Researcher: How can a binder cover exposed hydrophobic side chains while accommodating the charges around them? This site on a DUF4325 domain-containing protein from Methanosphaera has both.

The target sequence: MKKIILNEIYSSHLEMSFTAEDLFTNQINNNDFSEIIIDFTGITFMSLSFTQEYVYQKTHTSKKITEIKMHEDIKPMLELVEKREK

The starting minibinder, 67 residues long: SPEEVRLVKAFIKATKKYIAYLKAVLAELAKMGGDPKARAEFKQKSEILPMIQGQLAYLQALLKEIS

Folding the sequences together gives this model.
Amino acid sequence: MKKIILNEIYSSHLEMSFTAEDLFTNQINNNDFSEIIIDFTGITFMSLSFTQEYVYQKTHTSKKITEIKMHEDIKPMLELVEKREK
Amino acid sequence: SPEEVRLVKAFIKATKKYIAYLKAVLAELAKMGGDPKARAEFKQKSEILPMIQGQLAYLQALLKEIS
Repeated sequence: MKKIILNEIYSSHLEMSFTAEDLFTNQINNNDFSEIIIDFTGITFMSLSFTQEYVYQKTHTSKKITEIKMHEDIKPMLELVEKREK
Repeated sequence: SPEEVRLVKAFIKATKKYIAYLKAVLAELAKMGGDPKARAEFKQKSEILPMIQGQLAYLQALLKEIS
């Protein structure tokens, strides 16, 4: 199991789709761990572009993704994109 | 659906808050024209602002469609 703390690697504001691409390419899919924990501590904004790419990548990875410590202000962003991607 | 309307409204609120933040930061950075770090951040944020404004317009149109 590998834990990724987004604010330690990136920014408190996740604004660009390429940030989600980098997350999956260089942090999640670059190792042999089967389970990845993504820690959202300190993340206060996610753009539509980032969130759309994040959900796309999450649904296409072979890894088990567990999301923790997501602020209430950003949960609706993720929920909306996940609901509409189906 | 009422849940989807609630989520879109929440996302609109967060987007408006972030636009206001970006505008305030850009205004402060403009006063620091001689600092190379401030100039770089100004360029980055000035490129992001129209993208987030486009997101707001998209979400507002979506809200109208589903309401």

Modeller: Binder helices 1 and 2 meet the target's nonpolar Phe45, Leu48, Met77 and Leu80, along with its charged Glu15 and Arg84. All structures and outcomes here are computed, not measured, with binding judged by how a structure prediction model scores each interface.

Researcher: What does arginine in place of the binder's Glu28 do?

Modeller: Glu28, on helix 1, has no lasting contact with the target. Computed binding is essentially unchanged. Arginine finds no partner either, which probably explains why the charge reversal is tolerated.

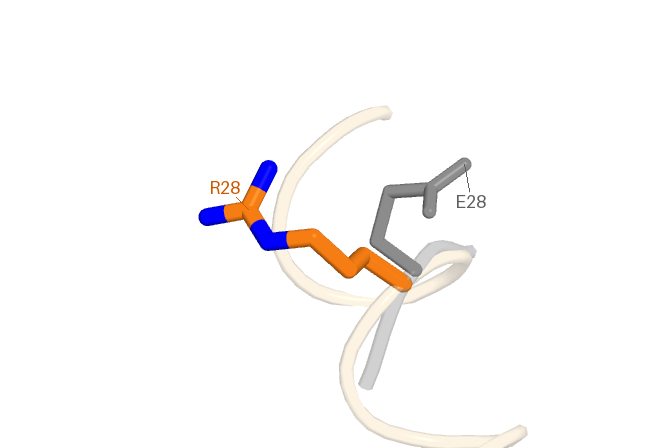
Arginine in place of Glu28, old side chain gray and new orange, with target residues, blue in close-ups, too distant to appear. Each close-up shows one of several predicted models, with close polar atoms joined by dashes; the discussion ignores those that don't recur across predictions.

Researcher: And lysine in place of Pro36?

Modeller: This helix 2 proline lies outside the interface. The predicted effect is neutral, and lysine also stays clear of the target.

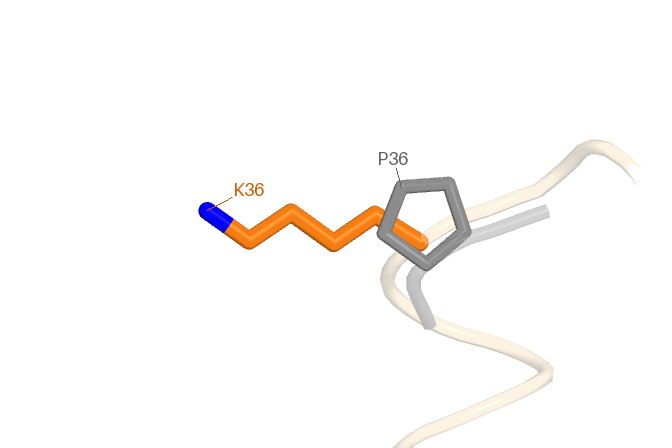
Lysine in place of Pro36, with no target residue near enough to draw.

Researcher: What about tyrosine in place of Glu4, with aspartate in place of Tyr18?

Modeller: Both are on helix 1. Glu4 forms a salt bridge with target Arg84, while Tyr18 rests against target loop residues His13, Glu15 and Phe45, hydrogen bonding to Glu15. Computed binding goes down sharply, and the binder cannot be placed reliably. Losing the bridge or putting an acid near Glu15 could be responsible.

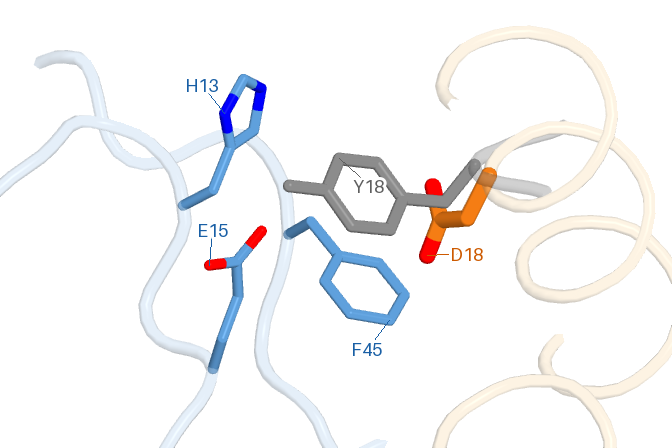
Aspartate in place of Tyr18, overlaid on the earlier pose beside target His13, Glu15 and Phe45.

Researcher: Leucine in place of Ile52?

Modeller: Ile52, on helix 2, lies against target Phe45. The variant is inferior by the score. Leucine still reaches Phe45, so the contacts do not explain the loss.

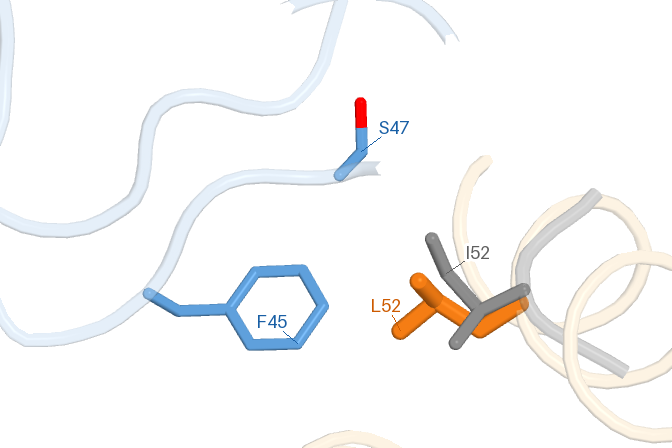
Leucine in place of Ile52, near target Phe45 and Ser47.

Researcher: Isoleucine in place of Leu26, plus glutamate in place of Gln44?

Modeller: Neither original residue, on helices 1 and 2 respectively, engages the target steadily. The score hardly moves. Glu44 sits near the like charge of target Glu15, apparently at little cost.

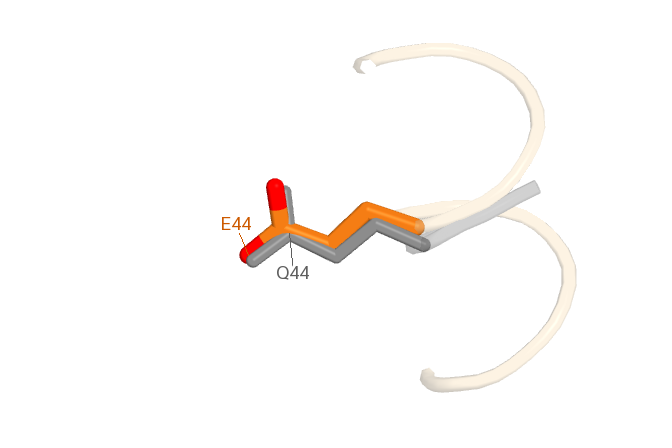
Glutamate in place of Gln44, with no target residue within drawing range.

Researcher: How about isoleucine in place of Val8 and threonine in place of Tyr18?

Modeller: Val8, on helix 1, touches target Leu80, and Tyr18 covers the His13, Glu15 and Phe45 patch. The calculation strongly disfavors the pair and gives no dependable binding arrangement. Extra bulk at position 8 or a poorly suited threonine at 18 might contribute, but their effects cannot be separated.

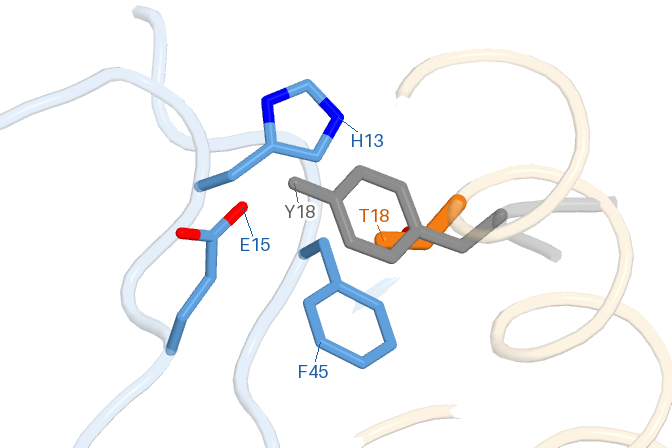
Threonine in place of Tyr18, with target His13, Glu15 and Phe45.

Researcher: Glutamine in place of Ala14?

Modeller: Ala14, on helix 1, only grazes target Phe45 and Met77. Computed binding goes up, and this variant replaces the starting design as the running best. Glutamine rests against target Asp73 and Met77, suggesting that its length spans a gap and its amide suits the partly polar surroundings.

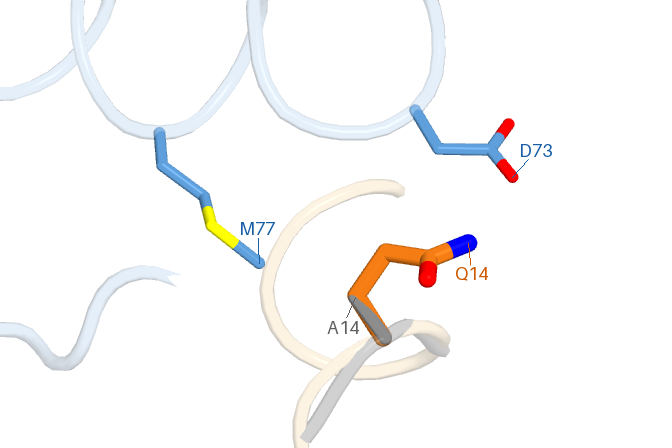
Glutamine in place of Ala14, beside target Asp73 and Met77.

Researcher: With Gln14 kept, what about glycine in place of Tyr18?

Modeller: Here the tyrosine contacts target His13, Glu15 and Phe45, hydrogen bonding to the first two. The predicted effect is positive, so Gly18 is carried forward. Glycine merely brushes Phe45, but other contacts shift. Binder Phe11 gains target Ser47, Ile48 gains target Met16, and Gln55 hydrogen bonds to the backbone of target Ser49. Binder Leu7, Met51 and Ile52 lose target Lys83, Met16 and Phe45, respectively. Removing the ring may let the helices settle differently, so its loss alone is a doubtful explanation for the aspartate and threonine results.

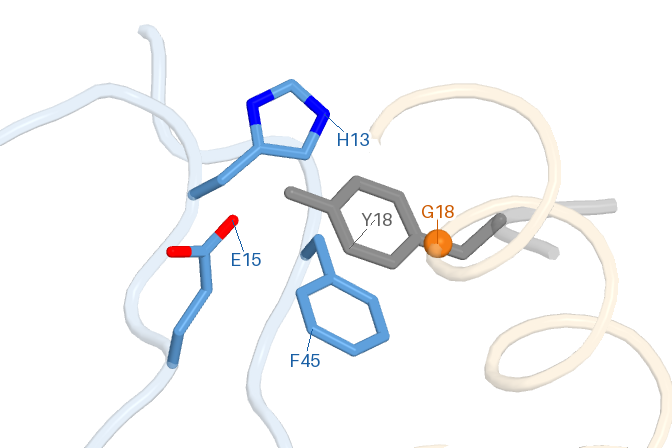
Glycine in place of Tyr18, with target His13, Glu15 and Phe45.

Researcher: Glycine in place of Leu7, together with tryptophan in place of Phe11?

Modeller: On helix 1, Leu7 meets target Pro76, Glu79 and Leu80, and Phe11 meets target Ser47, Leu48, Met77 and Leu80. The variant is far inferior by the score, and its placement is uncertain. Glycine removes a nonpolar side chain and may loosen the helix, while tryptophan may crowd the interface.

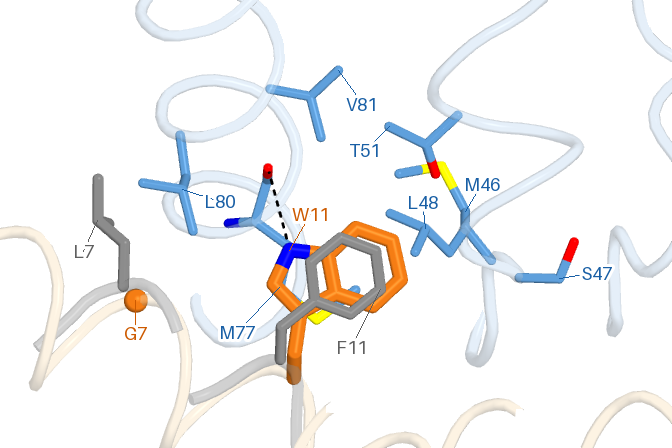
Tryptophan in place of Phe11 and glycine in place of Leu7, with target residues including Leu48, Met77 and Leu80.

Researcher: Phenylalanine in place of the binder's Lys45?

Modeller: That helix 2 lysine forms a salt bridge with target Glu15. Computed binding holds level, and the running best stands. Phenylalanine makes no steady contact, so the bridge seems dispensable.

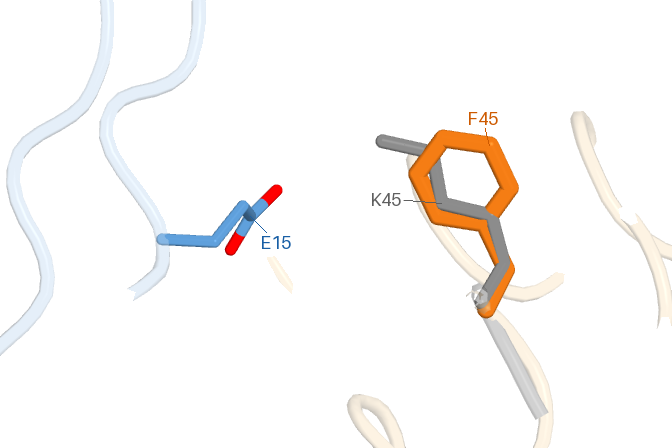
Phenylalanine in place of Lys45, near target Glu15.

Researcher: Lysine in place of Glu4 and phenylalanine in place of Leu7?

Modeller: Glu4 pairs with target Arg84, and Leu7 lies along the target helix at Pro76, Glu79 and Leu80. The predicted effect is strongly negative, with no trustworthy model of the complex. Repulsion from Arg84 and an oversized ring are both plausible causes.

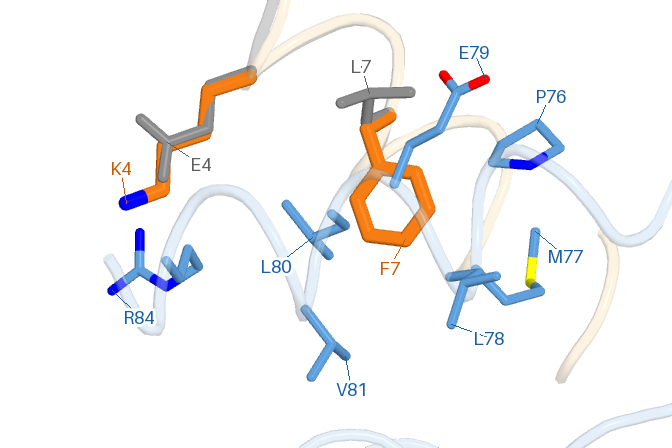
Phenylalanine in place of Leu7 and lysine in place of Glu4, overlaid on the earlier pose near target Pro76, Glu79, Leu80 and Arg84.

Researcher: What of arginine in place of Gln14, with glutamine in place of Leu59?

Modeller: Gln14 touches target Asp73 and Met77 and hydrogen bonds to the Asp73 backbone. Leu59, on helix 2, touches target Leu48. Computed binding goes down steeply, leaving the binder's position unresolved. Arginine may be too long, or glutamine too polar to cover Leu48.

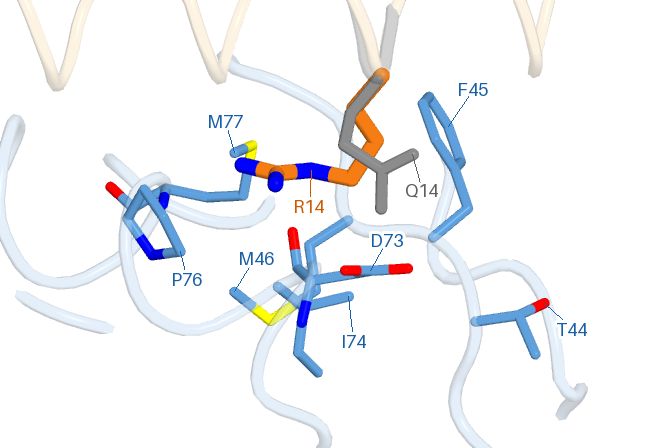
Arginine in place of Gln14, overlaid on the earlier pose among target residues including Phe45, Asp73 and Met77.

Researcher: Tryptophan in place of Val8?

Modeller: Valine sits against target Leu80. This substitution is heavily disfavored by the calculation. Tryptophan reaches both Leu80 and Arg84, but binder Leu62 loses its contact with that arginine. The large ring may disturb how the two helices share this surface.

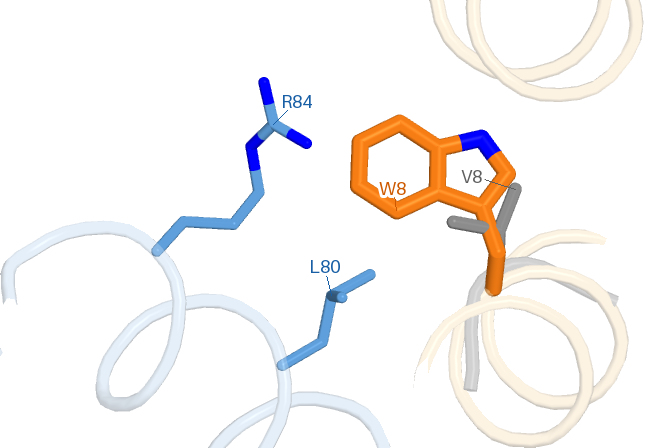
Tryptophan in place of Val8, beside target Leu80 and Arg84.

Researcher: Alanine in place of both Phe11 and Pro50?

Modeller: Phe11 contacts target Ser47, Leu48, Met77 and Leu80, while Pro50, on helix 2, has no regular target partner. The variant is superior by the score and becomes the running best. Ala11 keeps only Met77, and Ala50 stays off the target. Binder Ile52 gains target Glu15, Phe45 and Ser47, although Gln14 loses Met77 and Gln55 loses its bond to the Ser49 backbone. Less bulk may let the binder reseat, and removing proline may regularize helix 2, but neither substitution can be credited alone.

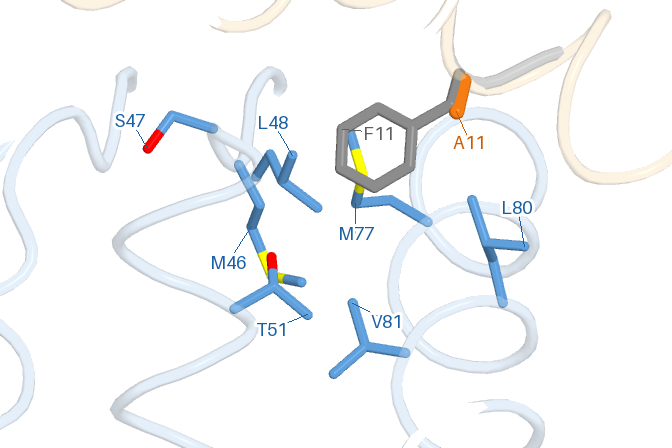
Alanine in place of Phe11, with target residues including Ser47, Leu48, Met77 and Leu80.

Researcher: Threonine in place of Val8, and alanine in place of Lys31?

Modeller: Val8 still meets target Leu80, while Lys31, further along helix 1, is away from the interface. The calculation shows no real preference, so neither is kept. Threonine only skims Leu80, Ala31 finds no partner, and binder Gln55 regains its bond to the target Ser49 backbone, perhaps in compensation.

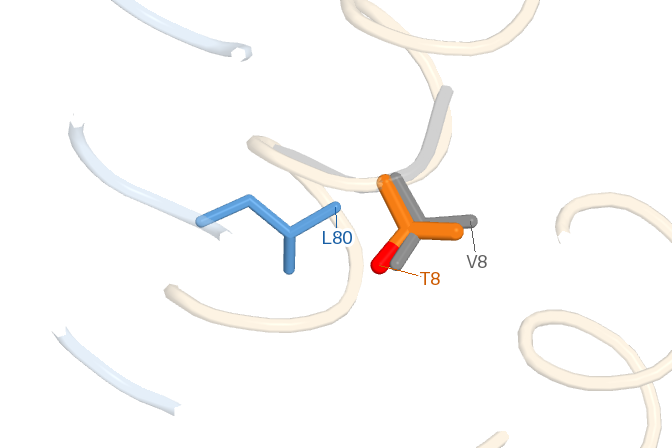
Threonine in place of Val8, near target Leu80.

Researcher: Leucine in place of Gln14, with lysine in place of Ile52?

Modeller: Gln14 now lightly touches target Thr44, Phe45, Met46, Asp73 and Ile74, while Ile52 lies against target Glu15, Phe45 and Ser47. The predicted effect is large and negative. Leu14 contacts Phe45, Ile74 and Met77, and binder Met51 regains target Met16. Lys52 touches Phe45 and takes over the Glu15 salt bridge from binder Lys45. These contacts do not readily explain the drop, though partly burying a charge could be costly.

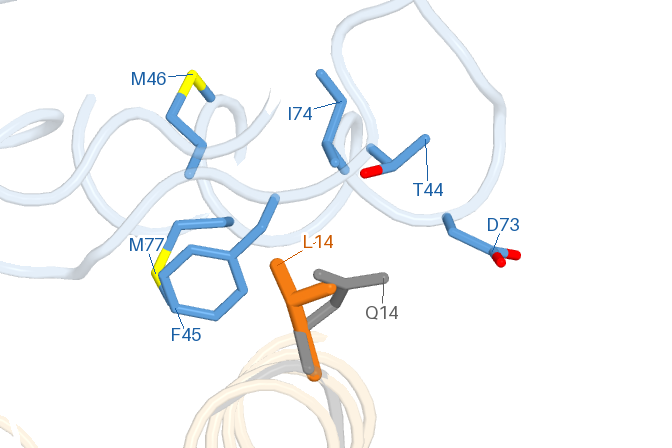
Leucine in place of Gln14, among target residues including Phe45, Ile74 and Met77.

Researcher: Histidine in place of both Tyr21 and Ile52?

Modeller: Tyr21, on helix 1, leans on target His13, and Ile52 on Glu15, Phe45 and Ser47. Computed binding stays about the same, leaving the running best unchanged. His21 keeps His13 and His52 keeps Glu15 and Phe45, so the rings seem to cover much the same surface.

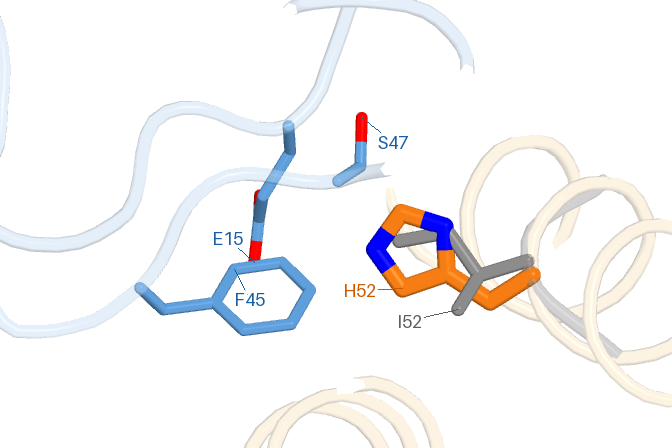
Histidine in place of Ile52, with target Glu15, Phe45 and Ser47.

Researcher: Which design is best overall?

Modeller: The one carrying Ala11, Gln14, Gly18 and Ala50. It is far superior to the start by the score, and its interface is predicted with confidence.

Its sequence: SPEEVRLVKAAIKQTKKGIAYLKAVLAELAKMGGDPKARAEFKQKSEILAMIQGQLAYLQALLKEIS

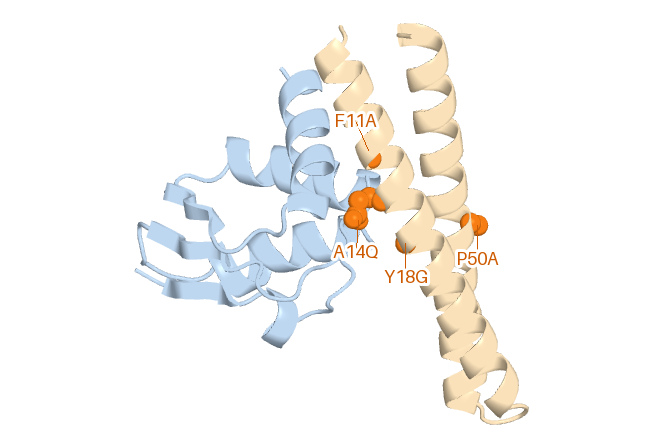
The final complex, target pale blue and binder pale orange, with side chains that differ from the start as orange spheres.

Researcher: What does this target want from a binder?

Modeller: On helix 1, the predictions favor modest nonpolar side chains: Leu7, Val8, Ala10 and Ala11 against the target's Pro76, Met77 and Leu80. Around them sit an acid at position 4 for target Arg84, glutamine at 14, glycine at 18 and a ring at 21 for target His13.

On helix 2, the favored design sets Ile48 and Ile52 against the target loops bearing Glu15, Met16 and Phe45. Tyr58 and Leu59 cover target Leu48, Leu62 meets target Arg84, and the Gln55 amide hydrogen bonds to target Ser49 and the Leu48 backbone.

The predictions argue against tryptophan at 8 and leucine at 52. With less certainty, because these come in paired substitutions, they also discourage replacing Glu4, Leu7, Gln14 or Leu59, or using tryptophan at 11, aspartate or threonine at 18, or lysine at 52. Letting both helices seat together appears to matter more for computed binding than maximizing the contacts of any one side chain.